The starting design is a 64-residue minibinder that lays two helices against strands and adjoining loops of TssJ, a type VI secretion system lipoprotein from Burkholderiales. Every complex described here is computed, and the binding outcomes are predictions drawn from those models, not measurements.

Target sequence: MTAAYLLAACSWLGFSKHAAVSQIKVVAQVDADQNAATQLDIVFVYDNSVLGLLPSTGPDWFQKKDALISGLANDIDVVSLQVPPATVAGPTLPKRHGKAIAVYVYANYLSPAGQAKGNITPYKNVTIWLTATTIQYKPQ

Starting binder sequence: SLNLSSPQIAYLAGIASVVAKLLAEDTPEDKEIAINYVEFALEKKKDDPDMVEVLNKILEVAKQ

Predicted structure:
């Protein structure tokens, strides 16, 4: 009985590649997003088949968000933040975040330089730094 | 003496509020973030001596 549990645990641990993300902090500059509140969505992905369905930009994500969440409900979790300038936030991660295979960041930024999909999958502890025109991802 | 407009005071209050929140965590990581936050503001306001004076005082607090 004990040996069977240990063998199953070792096999499982040896075969899974999961995102490292365990802590996220968001820090918005005083002039972040040109003095606008930023809608920020952090998307945890649990199935490889979904990766190709997710948009490459924030505005495209927000346009399609309701349809994607409805169609992919079991395959993604979305943590949504409204981040004003001059704000620090530490969002709670989804309960199953340890099983995510990718973690993406979408912002509805006014500046095109801030609209690219962010990929924080490899970062255990990451700070999302919101500037006037861009989003920077800094490991801790 | 300092001669600050209402928008400048609001800007400085925003800086101070973020720094205070970061320092309340009492970790080296958040202290470094607080220092970087003020240093970013110093670069943006470098041509305004009254703003620089206040920002340097906030930076001193972040470094303690």
């Amino acid at each position: 009985m004990t040996a069977a549990y240990l063998l199953a645990a070792c096999s499982w641990l040896g075969f899974s590649k999961h995102a490292a993300v365990s802590q996220i902090k968001v820090v918005a500059q005083v002039d972040a997003d040109q003095n606008a509140a930023t809608q920020l969505d952090i998307v945890f992905v649990y199935d490889n088949s979904v990766l190709g369905l997710l948009p490459s930009t924030g505005p495209d994500w927000f346009q399609k968000k309701d349809a994607l969440i409805s169609g992919l409900a079991n395959d993604i979790d979305v943590v949504s933040l409204q981040v004003p300038p001059a704000t620090v936030a530490g969002p709670t991660l989804p309960k199953r975040h340890g099983k995510a295979i990718a973690v993406y960041v979408y912002a509805n930024y006014l500046s095109p330089a801030g609209q690219a999909k962010g990929n924080i999958t490899p970062y255990k502890n990451v700070t999302i730094w919101l500037t006037a025109t861009t989003i920077q991802y800094k490991p801790q | 003496s300092l001669n600050l407009s209402s928008p400048q005071i609001a800007y400085l209050a925003g800086i101070a509020s973020v720094v205070a929140k970061l320092l309340a965590e009492d970790t080296p990581e958040d202290k470094e973030i607080a220092i970087n936050y003020v240093e970013f503001a110093l670069e943006k306001k470098k041509d305004d001596p009254d703003m620089v004076e206040v920002l340097n005082k906030i930076l001193e607090v972040a470094k303690q």

The binder's first helix makes nonpolar contacts: Tyr11 and Ile15 with target Val30, Val18 with target Ala86, and Leu22 with target Val88. On the second helix, Tyr37 lies along target Val27 to Val30 and against Trp129, hydrogen bonding to the backbone of Ala28 and Val30. Binder Ile33 and Phe40 flank it, meeting target Trp129 and Gln29 respectively. Salt bridges join binder Asp30 to target Lys25 and binder Lys44 to target Asp31. Each step makes one replacement in the reference, the best binder so far.

Step 1 is Val18→Met, at a first-helix position resting on target Ala86. The modelled interaction is about as strong as before, and the reference keeps valine. Methionine reaches target Thr87 as well as Ala86, and binder Lys21 gains a hydrogen bond to the Ala86 backbone, but these additions bring no evident benefit.

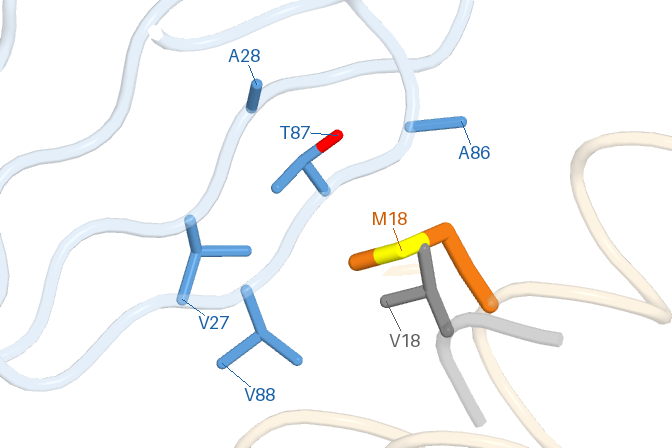
Val18→Met, with the old side chain in gray, the new one in orange, and target Val27, Ala28, Ala86, Thr87 and Val88 in blue. In every panel, a dashed line is a polar contact in that particular model; a bond that most other predictions lack is treated as absent in the text.

Step 2, Leu22→Ile, changes the side chain that covers target Val88. By the model, this variant is less likely to bind, so leucine stays. No reliable bound arrangement emerges. Since the two residues are equal in size, shape is the probable cause: isoleucine branches right beside the backbone.

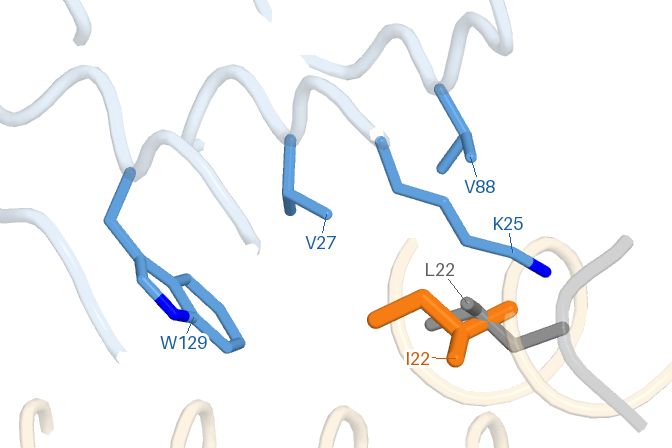
Leu22→Ile near target Lys25, Val27, Val88 and Trp129.

In step 3, Phe40→Asn replaces a second-helix ring that lies against target Gln29. The modelled interaction gets stronger, and the variant becomes the reference. Asn40 only grazes target Gln29 and Trp129, while binder Lys44 gains a hydrogen bond to Gln29 and binder Ile33 meets target Thr127. A smaller, polar neighbour may leave the glutamine freer to pair with the lysine.

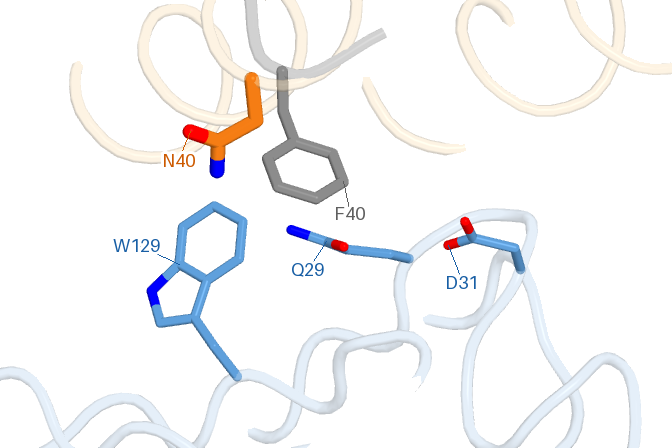
Phe40→Asn beside target Gln29, Asp31 and Trp129.

Step 4 is Gly14→Ile, where the first helix makes only faint contact with target Val30 and Ala86. The predicted likelihood of binding is essentially unchanged, and glycine remains. Isoleucine settles against Val30, and binder Glu29 picks up target Gln140. There seems to be room for a side chain here, but little reward for filling it.

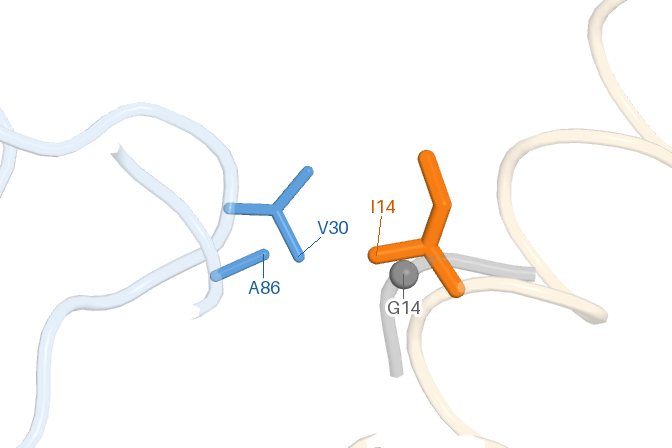
Gly14→Ile with target Val30 and Ala86.

Step 5, Ile15→Val, removes one carbon from a first-helix residue that leans on target Val30. The modelled interaction gets much stronger, and Val15 joins Asn40 in the reference. Valine only brushes Val30, and binder Ile33 loses its contact with target Thr127. The contacts do not explain so large a gain, though isoleucine may have fitted awkwardly against the loop.

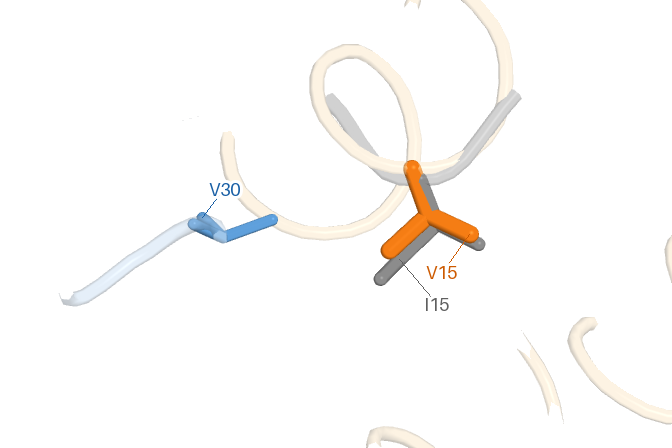
Ile15→Val next to target Val30.

Step 6 is Tyr37→Thr. The tyrosine spans target Val27 to Val30, touches Trp129 and hydrogen bonds to the target backbone. This variant is far less likely to bind, by the model, and is set aside. It cannot be placed on the target with confidence. Threonine keeps a hydroxyl, but is presumably too short to reach the same backbone groups or replace the ring's broad surface.

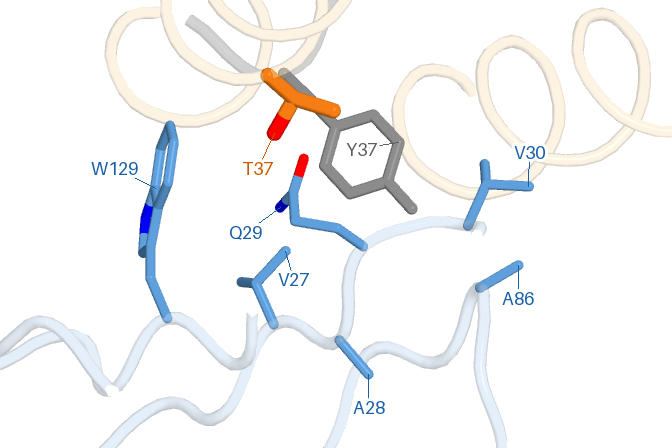
Tyr37→Thr among target Val27 to Val30, Ala86 and Trp129.

In step 7, Ile33→Val shortens a second-helix residue that touches target Lys25 and Trp129 in the current reference. The modelled interaction weakens, so isoleucine is retained. Valine keeps Trp129 but loses Lys25, which suggests that the extra carbon helps span the two.

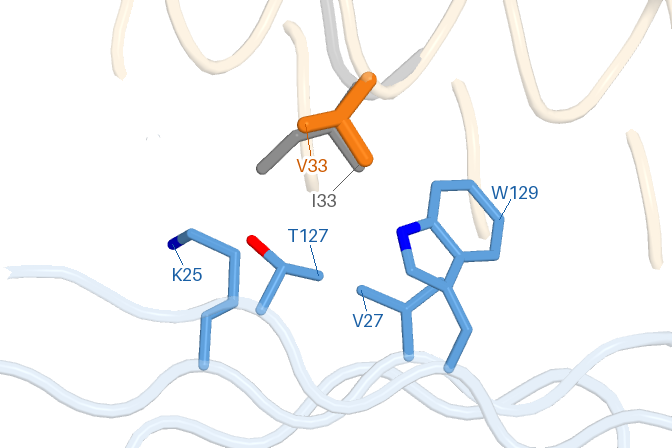
Ile33→Val with target Lys25, Val27, Thr127 and Trp129.

Step 8, Leu22→Phe, puts an aromatic ring where leucine meets target Val88. By the model, binding becomes far less likely, and the reference stands. The model finds no dependable placement for this variant. A wide, rigid ring may not fit the space that leucine occupies.

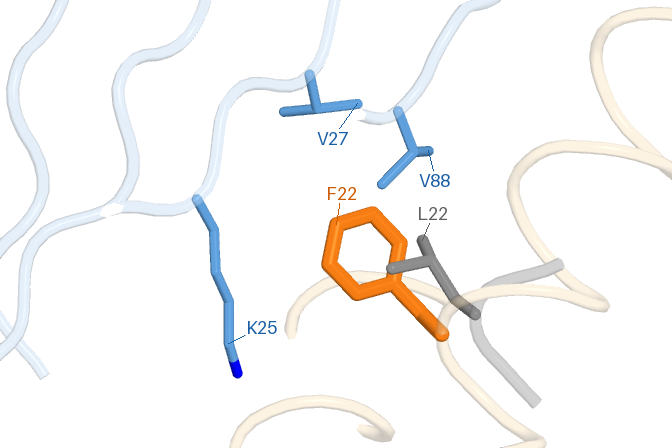
Leu22→Phe near target Lys25, Val27 and Val88.

Step 9 is Val18→Ile, with the valine now resting on both Ala86 and Val88 of the target. The modelled interaction gets much weaker, and valine stays. The complex is too uncertain for contacts to be assigned. Methionine is tolerated in step 1, albeit in an earlier reference, so the trouble may be added bulk on a stiff, branched side chain that cannot bend away.

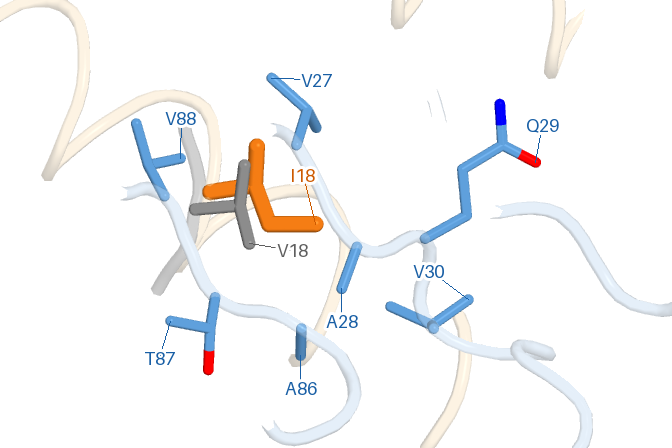
Val18→Ile with target Val27 to Val30 and Ala86 to Val88.

In step 10, Leu22→Pro again replaces the first helix's leucine against target Val88. The variant is far less likely to bind, by the model, and is dropped. Its position on the target is unresolved. Proline lacks both leucine's reach and the backbone amide hydrogen used in a helix, so it probably costs packing and distorts the helix too.

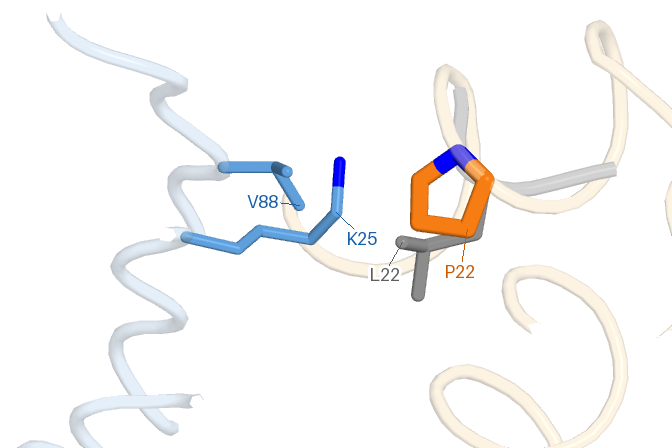
Leu22→Pro, laid onto the reference's pose, near target Lys25 and Val88.

Step 11, Ile33→Leu, moves the branch point of the side chain touching target Lys25 and Trp129. The modelled interaction is weaker, and Ile33 carries on. Leucine holds Trp129 and reaches target Thr127, but gives up Lys25. Valine loses the same contact, which points to packing against the lysine as part of isoleucine's value.

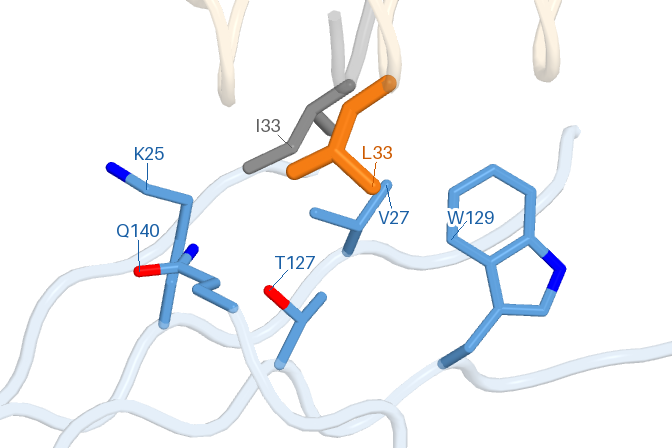
Ile33→Leu among target Lys25, Val27, Thr127, Trp129 and Gln140.

Step 12 is Tyr11→Leu, at a first-helix ring lying on target Val30. The model makes this variant far less likely to bind, so tyrosine is kept. Leucine still touches Val30, and the contacts alone do not account for the drop. The broad aromatic face may cover the valine more fully.

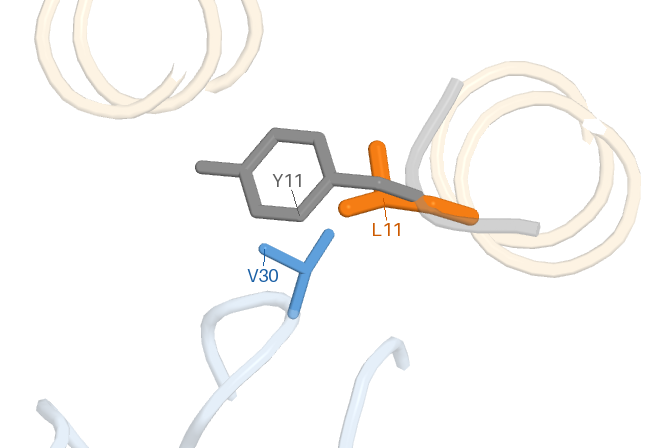
Tyr11→Leu beside target Val30.

In step 13, Gly14→Tyr adds a large ring where glycine just skims target Val30 and Ala86. The modelled interaction gets weaker, leaving the reference as it is. Tyrosine does make fuller contact with both residues. Given that isoleucine is neutral here in an earlier reference, the ring may exceed the available room.

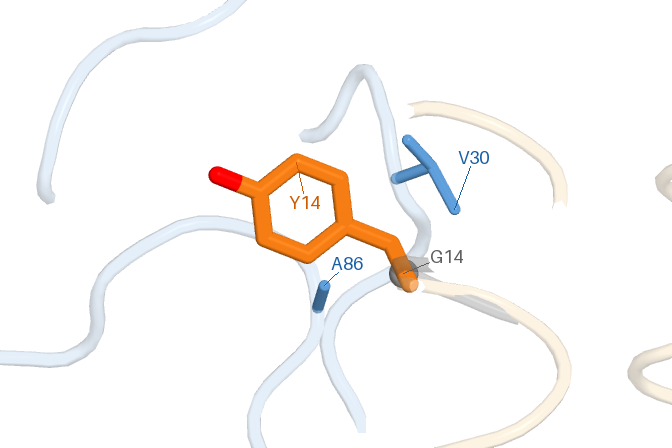
Gly14→Tyr with target Val30 and Ala86.

Step 14, Asn36→Glu, changes a second-helix residue that sits against target Trp129 in the reference. The variant is more likely to bind, by the model, and Glu36 is carried forward with Val15 and Asn40. Glutamate keeps Trp129, lies against target Lys138 and forms a salt bridge with it. Its added length and negative charge plausibly account for the gain.

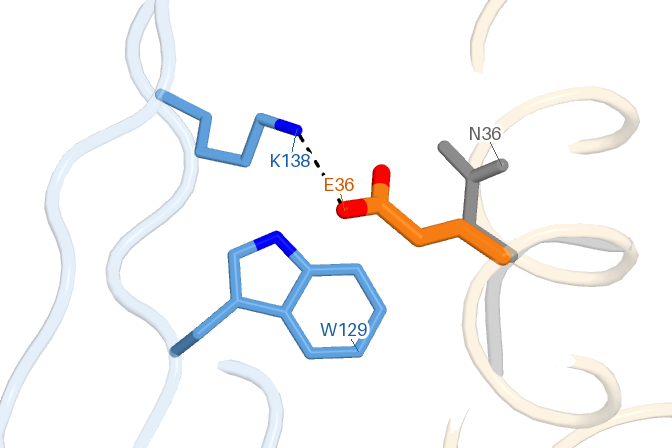
Asn36→Glu next to target Trp129 and Lys138.

Step 15 is Ser6→Pro, at the start of the first helix, where serine has no lasting contact with the target. The modelled interaction holds about level, and serine remains. Proline makes no steady contact either. It is probably tolerated because a helix's first turn does not need the amide hydrogen that proline lacks.

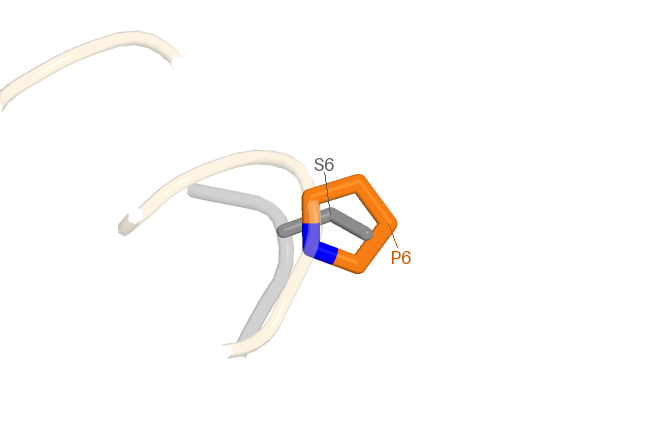
Ser6→Pro, with no target residue close enough to be drawn.

In step 16, Lys44→His replaces the second-helix residue that hydrogen bonds to target Gln29 and forms a salt bridge with target Asp31. Binding is less likely, by the model, so lysine stays. Histidine loses both polar links and scarcely reaches Asp31. Being shorter and mostly uncharged at neutral pH, it is likely a poorer partner for this loop.

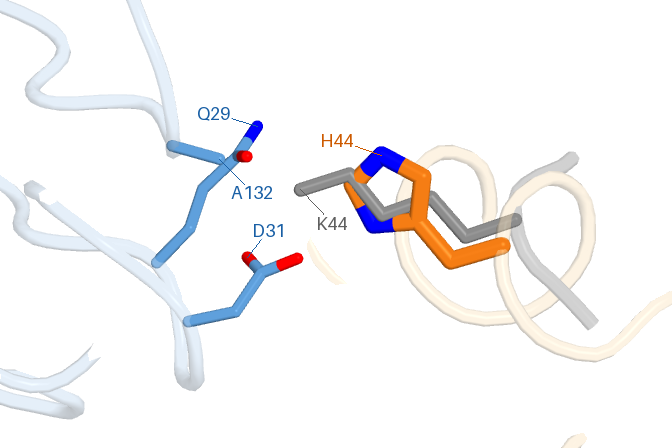
Lys44→His near target Gln29, Asp31 and Ala132.

Step 17, Val15→Leu, enlarges the side chain that lightly brushes target Val30. The variant is about as likely to bind as the reference, by the model, and valine is retained. Leucine's contact with Val30 is similarly light. Size alone therefore seems not to explain step 5, and isoleucine's particular shape or closer approach to Val30 is the likelier cause.

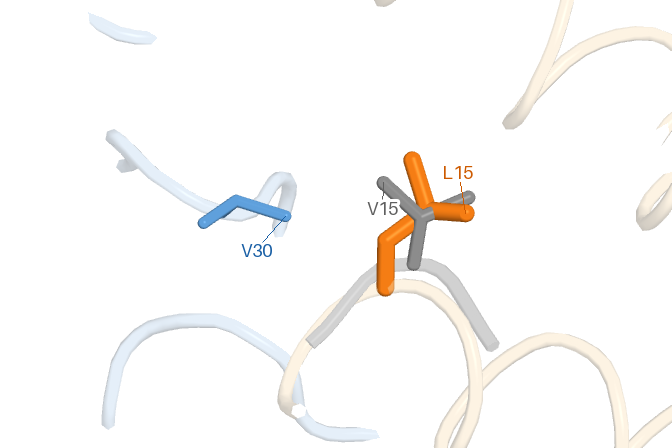
Val15→Leu beside target Val30.

The best design overall carries Ile15→Val, Asn36→Glu and Phe40→Asn. By the model it is far more likely to bind than the starting design, and its interface is predicted with confidence.

Final binder sequence: SLNLSSPQIAYLAGVASVVAKLLAEDTPEDKEIAIEYVENALEKKKDDPDMVEVLNKILEVAKQ

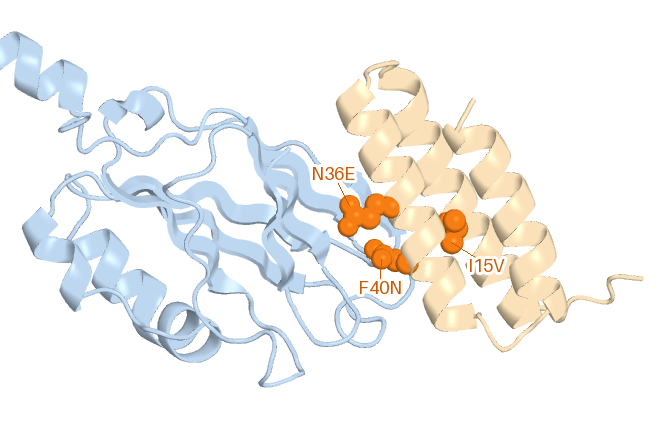
The whole final complex, with the target in pale blue, the binder in pale orange and the side chains that differ from the start as orange spheres.

Against TssJ, the predictions favor a closely fitted nonpolar core. Binder Tyr37 supplies a ring and backbone hydrogen bonds along target Val27 to Val30, and binder Tyr11 covers Val30. Aliphatic shape matters at binder Val18 over target Ala86 and Val88, Leu22 on target Val88, and Ile33 across target Lys25 and Trp129. Around this core, the preferred design pairs opposite charges: binder Glu36 with target Lys138, Lys44 with target Asp31, and Asp30 with target Lys25. Binder Lys21 also hydrogen bonds to the target's Val88 backbone, though neither it nor Asp30 is tested by replacement.

The predictions also favor a light touch at two binder positions, with valine or leucine over isoleucine at 15 and asparagine over phenylalanine at 40. They argue against trading either interface tyrosine for the smaller residues tried, and against tyrosine at 14, isoleucine at 18, isoleucine, phenylalanine or proline at 22, valine or leucine at 33, and histidine at 44. On this surface, matching shape and charge appears to count for more than simply adding contact.